Designing a Minibinder for Phosphoribosyl-ATP Diphosphatase

The target is phosphoribosyl-ATP diphosphatase, an enzyme of histidine biosynthesis, from an unclassified Hyphomicrobiales bacterium.

Target sequence: MTALNQHDREVSSTLLRGADELHRLKLASANDPGRVAAPLEAVSAIDEIERLYAALDLVRADTNPRTAQLLEGGKRKMGQKLIEEASEVAFEGLRHRARGVVRESADLIYHLVVLWRECGVTPNEVWDEMRERVKTLGIAEKLPKRSRN

The site is mostly helical. It runs from Arg76, Lys77 and Gln80 to Arg95 and the loop residues His96 and Arg97, with nonpolar Ile83, Phe91 and Leu94 lying among several glutamates in between.

Starting binder: SEEKRGIRRIAKDYDQKTANLAAYKAARGEGNATPEDKEADEEIDDALFEEFAQKISDLAIEQTPKIERIVAASQ

This is the structural model for those sequences.
Amino acid sequence: MTALNQHDREVSSTLLRGADELHRLKLASANDPGRVAAPLEAVSAIDEIERLYAALDLVRADTNPRTAQLLEGGKRKMGQKLIEEASEVAFEGLRHRARGVVRESADLIYHLVVLWRECGVTPNEVWDEMRERVKTLGIAEKLPKRSRN
Amino acid sequence: SEEKRGIRRIAKDYDQKTANLAAYKAARGEGNATPEDKEADEEIDDALFEEFAQKISDLAIEQTPKIERIVAASQ
Repeated sequence: MTALNQHDREVSSTLLRGADELHRLKLASANDPGRVAAPLEAVSAIDEIERLYAALDLVRADTNPRTAQLLEGGKRKMGQKLIEEASEVAFEGLRHRARGVVRESADLIYHLVVLWRECGVTPNEVWDEMRERVKTLGIAEKLPKRSRN
Repeated sequence: SEEKRGIRRIAKDYDQKTANLAAYKAARGEGNATPEDKEADEEIDDALFEEFAQKISDLAIEQTPKIERIVAASQ
């Protein structure tokens, strides 16, 4: 348990870097699957999520056939993939497979960004929500519901 | 692993059911679908997705103690 708590903090830093590698891994998976990225700085990971978001506008079936197929599949297909990847992350975590958590988290972030774009949600809107939580609670924790007893 | 095979099985079942619905819509002909047909199609799509999500949730509940026992046995 103690080692998992320390690793969870390291995974959070790796998750921010994973957005950049998710973009590269999705493109590289069409050509050379299996590569694993080193951790990146938190600020650069946010930039890479925004790059992925913008890059989805440039997807073509001839160069990015899997992504193009996903984009054509609609919100139900995107939600299906998101739930699958989230489940795989959870199971890899339960098995204490840090490398698996990294790979599946990168896949999860990719599908999350695809869904954001499909719904007209920008990355900055998500960051603004997280910043509001930090201002209120000191961390990006979900705010309590004030209308309940 | 059993849990990953479970995810794949549930996803494959959902894919087959949505493909069956797509084939039904194609056989009816796109110009033949009334507004009521389209609403019913959407309700079926929603029900299939809800079933998929429920099965994944059930799998996680079922598999968590099995995985925890495997991890404990590896100590």

The binder meets the site with two helices. It has 75 residues, so every residue numbered 76 or above belongs to the target. Each variant changes the best binder so far, called the template, and is compared with it. All structures and outcomes here are computed predictions, and experiments might show something different.

Problem: How does the starting design fare with asparagine in place of Tyr14 on the first helix and serine in place of Asp46 on the second?

Solution: The variant ranks lower. In the template, Tyr14 rests against the target's Gln80 and Asp46 forms a salt bridge with Arg76. Losing either the broad ring or the negative charge could matter, but the variant has no reliable modelled pose, and the two effects cannot be separated.

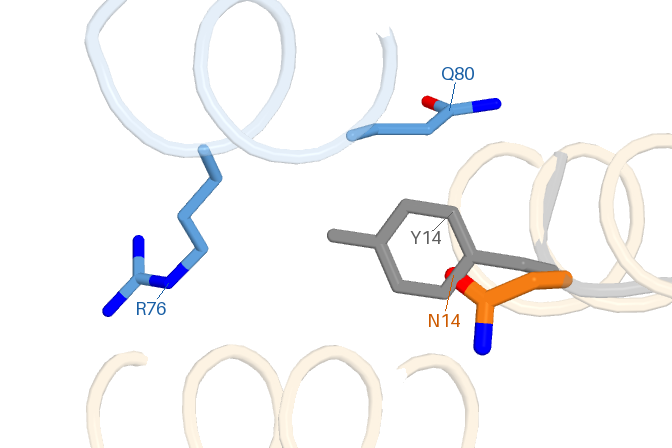
Asparagine (orange) in place of Tyr14 (gray), overlaid on the template's pose, with target Arg76 and Gln80 in blue. Throughout, dashed lines are the polar contacts of just the one model drawn; the text goes by what most predictions agree on, which may be fewer bonds.

Problem: What about histidine in place of Tyr14, on its own?

Solution: This also ranks lower, and its position on the target is uncertain. Histidine is aromatic but smaller and more polar, which suggests that tyrosine's larger surface suits the target's Gln80.

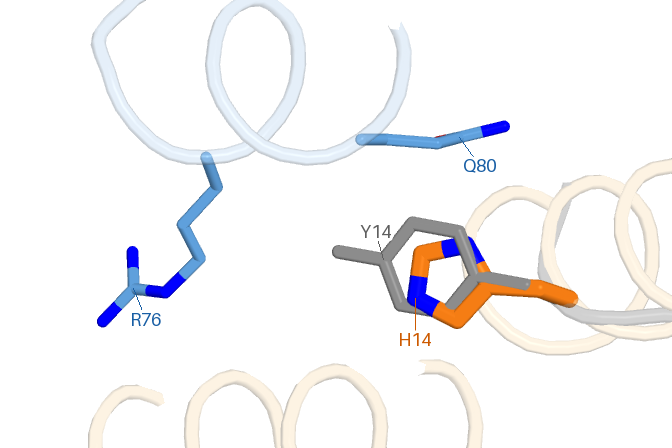
Histidine in place of Tyr14, with target Arg76 and Gln80.

Problem: What happens when the first helix takes isoleucine in place of Glu3 and leucine in place of Ala11?

Solution: The design ranks far lower. Glu3 lies against the target's Phe91 and pairs with Arg95, while Ala11 only grazes Gln80 and Glu84. Isoleucine cannot form the salt bridge, and leucine may crowd a polar patch, though no dependable pose is available to check either idea.

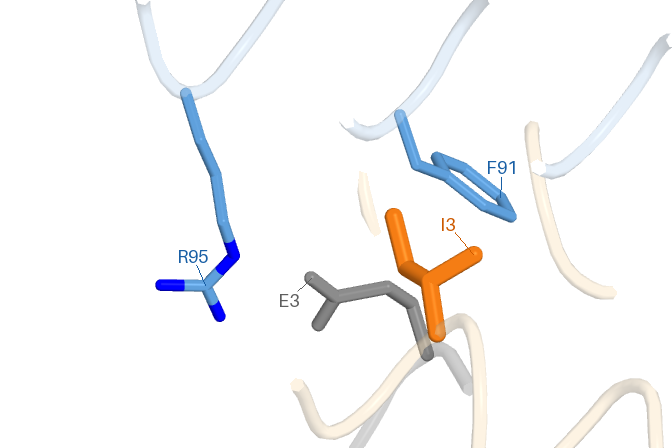
Isoleucine in place of Glu3, overlaid on the template's pose, with target Phe91 and Arg95.

Problem: How does threonine in place of Phe52, on the second helix, compare?

Solution: It ranks lower. The phenylalanine ring covers the target's Gln80 and Ile83. The variant cannot be placed with confidence, but a short, polar threonine probably offers too little surface for that job.

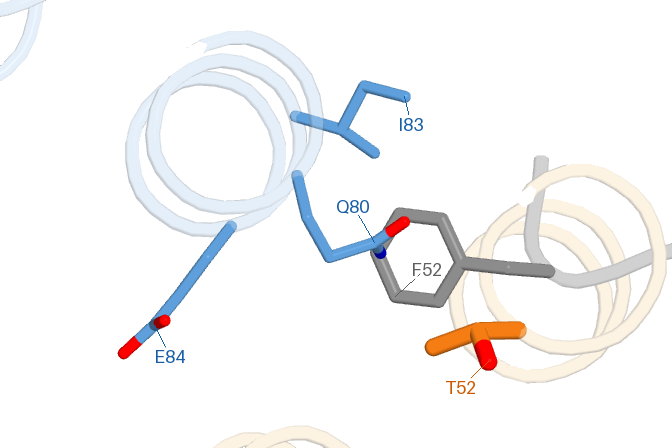
Threonine in place of Phe52, with target Gln80, Ile83 and Glu84.

Problem: Farther along that helix, what does lysine in place of Leu59 do?

Solution: This single change ranks far lower. Leu59 makes a nonpolar contact with the target's Phe91. No clear pose emerges for the variant, but a plausible cause is the cost of partly burying a charge beside the ring.

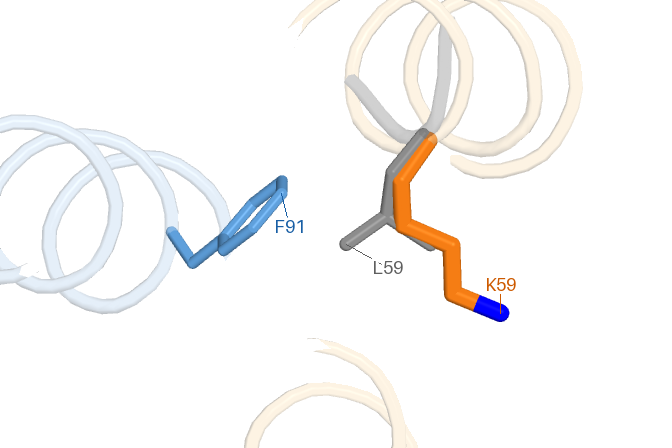
Lysine in place of Leu59, overlaid on the template's pose, with target Phe91.

Problem: What if the second helix carries alanine in place of Asp45 and valine in place of Ala60?

Solution: The variant ranks higher and becomes the template. Ala45 gives up a salt bridge to the target's Arg76 but still touches it, and the binder's Glu42 and Asp46 remain as charge partners. Val60 keeps the contact with Phe91 using a larger nonpolar group, and the binder's Val71 now meets His96. Either change, or both, could account for the gain.

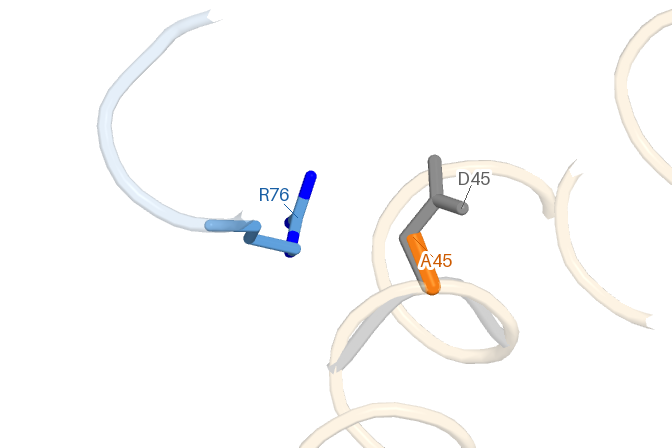
Alanine in place of Asp45 beside target Arg76, with the earlier binder overlaid on the new pose.

Problem: Where does glutamine in place of the new Ala45 rank?

Solution: It ranks lower, so alanine stays. Glutamine also lies against the target's Arg76, while the binder's distant Ile7 loses touch with Glu88. The longer side chain seems to add nothing useful, but the local contacts do not explain the drop.

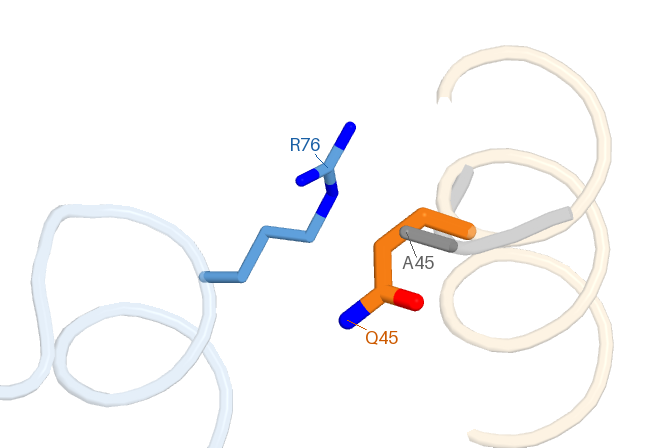
Glutamine in place of Ala45, with target Arg76.

Problem: What follows from alanine in place of Glu3 together with proline in place of Leu59?

Solution: The result ranks far lower, with no trustworthy pose. Both original residues touch the target's Phe91, and Glu3 also bridges to Arg95. Alanine removes that charge, and proline, lacking a backbone amide hydrogen, tends to disrupt a helix. Both may contribute.

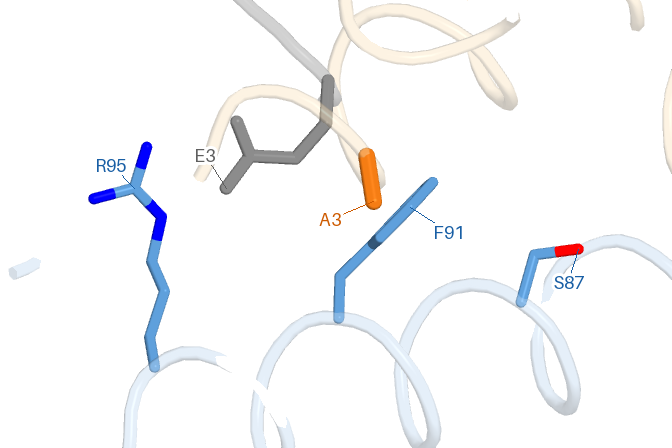
Alanine in place of Glu3, overlaid on the template's pose, with target Ser87, Phe91 and Arg95.

Problem: How does the design respond to glutamine in place of Phe49 on the second helix?

Solution: It ranks lower. Phe49 spans the target's Arg76, Gly79, Gln80 and Ile83, whereas glutamine reaches only Arg76. Glycine has no side chain, so Gly79 probably leaves a hollow that a flat ring fills well.

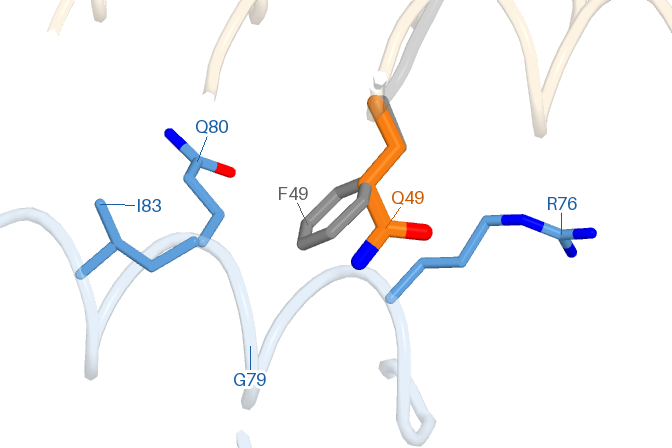
Glutamine in place of Phe49, with target Arg76, Gly79, Gln80 and Ile83.

Problem: Near the end of the second helix, what is the effect of glutamate in place of Ile70?

Solution: The design ranks higher, and Glu70 is carried forward. Isoleucine only brushes the target's Arg95, but glutamate forms a salt bridge with it. That pairing appears to outweigh the loss of the contact between the binder's Val71 and His96.

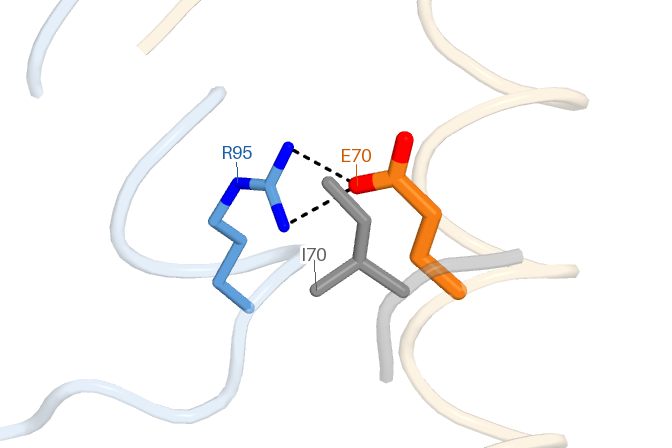
Glutamate in place of Ile70, with target Arg95.

Problem: How do valine in place of Glu3 and methionine in place of Ile7 fare on the first helix?

Solution: Together they rank far lower. Met7 touches the same target residues as isoleucine: Glu84, Ser87, Glu88 and Phe91. Val3 stays against Phe91 but cannot bridge to Arg95. Elsewhere, the binder's Lys4 loses its salt bridge to Glu92, and Leu59 parts from Phe91. The lost charge pairs are a likely factor, although neither change is tested alone.

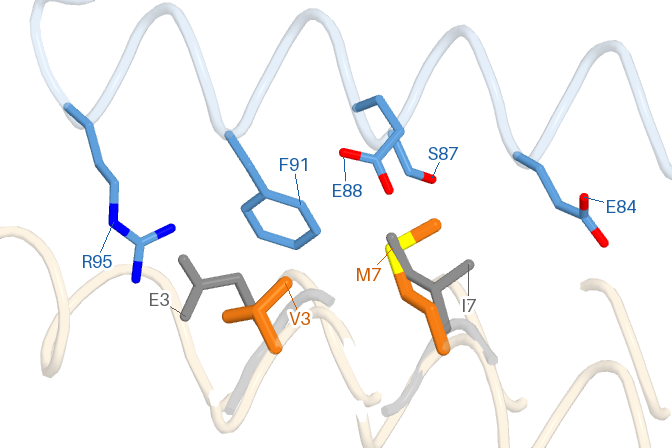
Methionine in place of Ile7 and valine in place of Glu3, with the earlier binder overlaid on the new pose near target Glu84, Ser87, Glu88, Phe91 and Arg95.

Problem: What about asparagine in place of Thr64 and tryptophan in place of Glu68, both on the second helix?

Solution: This pair ranks far lower. Thr64 sits against the target's Leu94, which Glu68 scarcely reaches. Asparagine lacks threonine's methyl group and tryptophan adds considerable bulk, but without a credible pose the cause remains open.

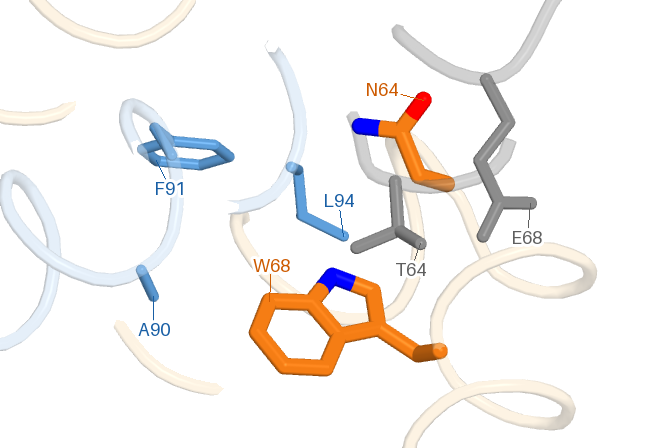
Asparagine in place of Thr64 and tryptophan in place of Glu68, with target Ala90, Phe91 and Leu94.

Problem: What comes of serine in place of Ala11 on the first helix and methionine in place of Ile56 on the second?

Solution: The variant ranks higher, and both changes join the template. Where alanine hardly meets the target, Ser11 forms a hydrogen bond to Glu84. The longer, flexible Met56 keeps the contact with Ile83 and extends to Ser87. Both additions look useful, but their shares of the gain are unknown.

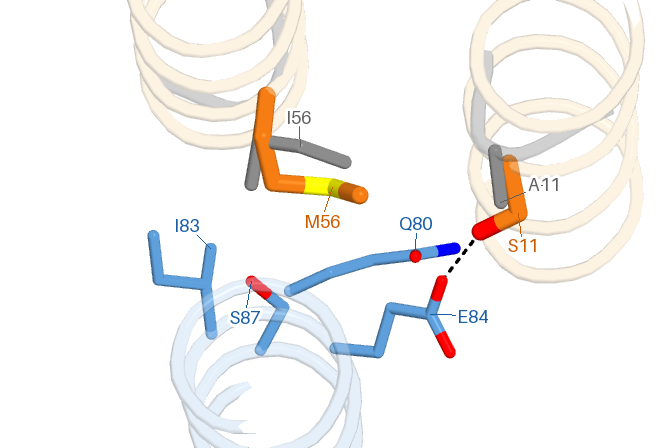
Methionine in place of Ile56 and serine in place of Ala11, with target Gln80, Ile83, Glu84 and Ser87.

Problem: How do glutamate in place of Lys12 and valine in place of Ala53, one on each helix, compare?

Solution: The ranking is about level, and the template is kept. Binder position 12 has no lasting target contact with either charge, and valine, like alanine, only skims Ile83. The interface apparently changes very little.

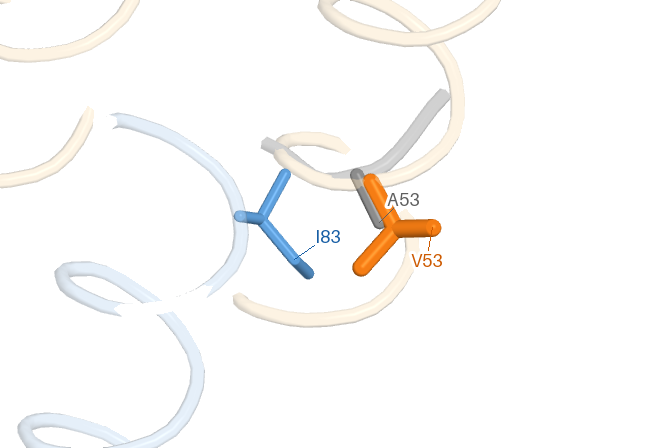
Valine in place of Ala53, with target Ile83.

Problem: What does leucine in place of Ile67 do on the second helix?

Solution: It ranks lower. Both isomers touch the target's Phe91, Leu94 and Arg95, so the contacts do not explain the difference. Isoleucine's branching may simply fit this surface more closely.

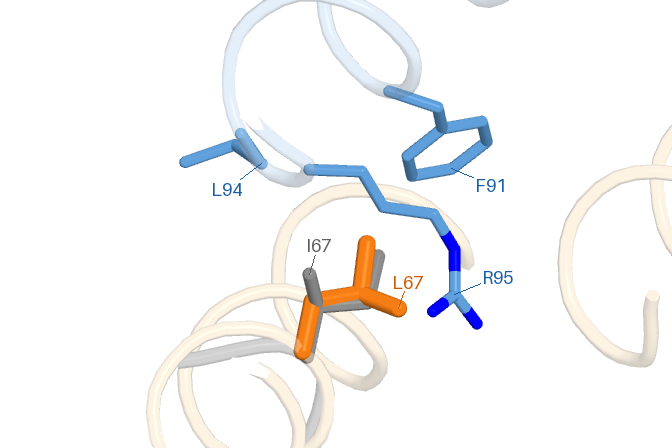
Leucine in place of Ile67, with target Phe91, Leu94 and Arg95.

Problem: What happens with glutamate in place of Phe52 and, at the binder's tail, lysine in place of Gln75?

Solution: The variant ranks far lower. In this template, Phe52 covers the target's Gln80, Ile83 and Glu84. Glutamate retains only Gln80 and brings a negative charge near Glu84, while Lys75 loses a faint contact with His96. The binder's Ser11 gains a hydrogen bond to Gln80 as Asp15 loses one, and Met56 reaches Glu84. Given the earlier threonine result, the missing ring is the likelier cause, though lysine may contribute.

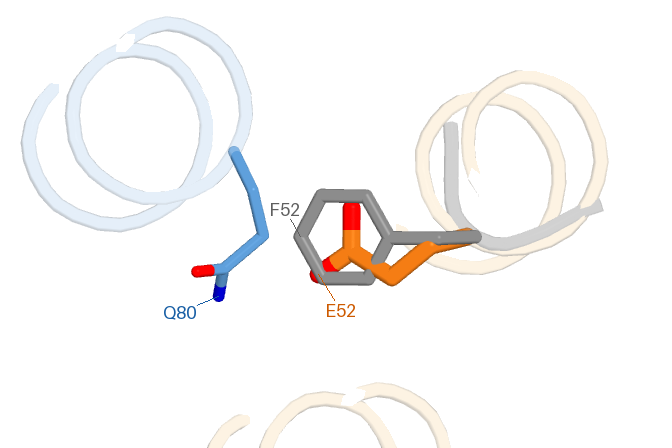
Glutamate in place of Phe52 beside target Gln80, with the earlier binder overlaid on the new pose.

Problem: Where do glutamate in place of Asp46 and methionine in place of Ala53, both on the second helix, leave the design?

Solution: It ranks lower. Glu46 keeps the negative charge but loses the salt bridge to the target's Arg76. Met53 settles against Ile83 and the binder's Ser11 gains a hydrogen bond to Gln80, yet these apparently do not compensate. Side-chain length may matter at position 46, though the pair does not isolate it.

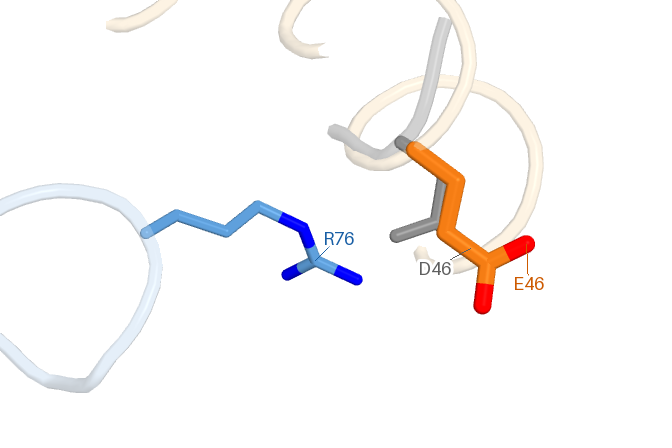
Glutamate in place of Asp46, with target Arg76.

The best design overall has serine in place of Ala11, alanine in place of Asp45, methionine in place of Ile56, valine in place of Ala60 and glutamate in place of Ile70. It ranks far higher than the start, and its interface is predicted with confidence.

Final binder: SEEKRGIRRISKDYDQKTANLAAYKAARGEGNATPEDKEADEEIADALFEEFAQKMSDLVIEQTPKIEREVAASQ

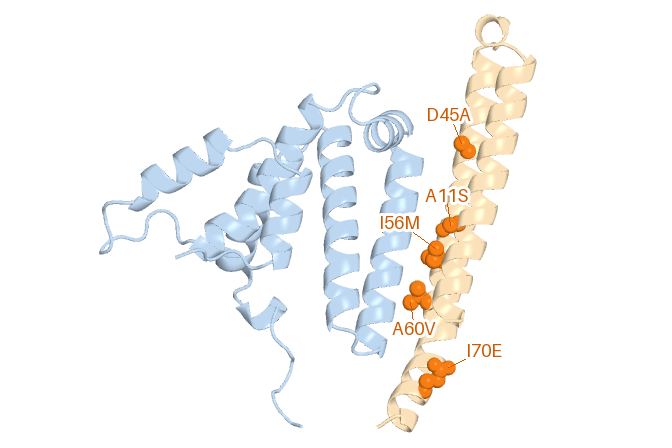
The whole final complex, with the target pale blue, the binder pale orange and the side chains that differ from the start as orange spheres.

For this target, the predictions favor a nonpolar stripe along the binder's second helix. Aromatic Phe49 and Phe52 cover the target's Gln80 and Ile83, with Met56 reaching Ser87. Leu59, Val60 and Ile67 join the first helix's Ile7 around Phe91, and Thr64 meets Leu94.

Around that stripe, they favor matched polar partners: the binder's Glu42 and Asp46 for Arg76, Asp15 for Lys77, Lys4 for Glu92, and Glu3 and Glu70 for Arg95. The preferred design also has tyrosine at position 14, a small hydrogen-bond donor at 11 and alanine at 45. The predictions argue against trading the interface rings for smaller polar groups, putting lysine or proline at 59, or giving up the salt bridges at 3 and 46, although those two positions are only changed alongside others. Even a close substitute, such as leucine at 67, can weaken predicted binding.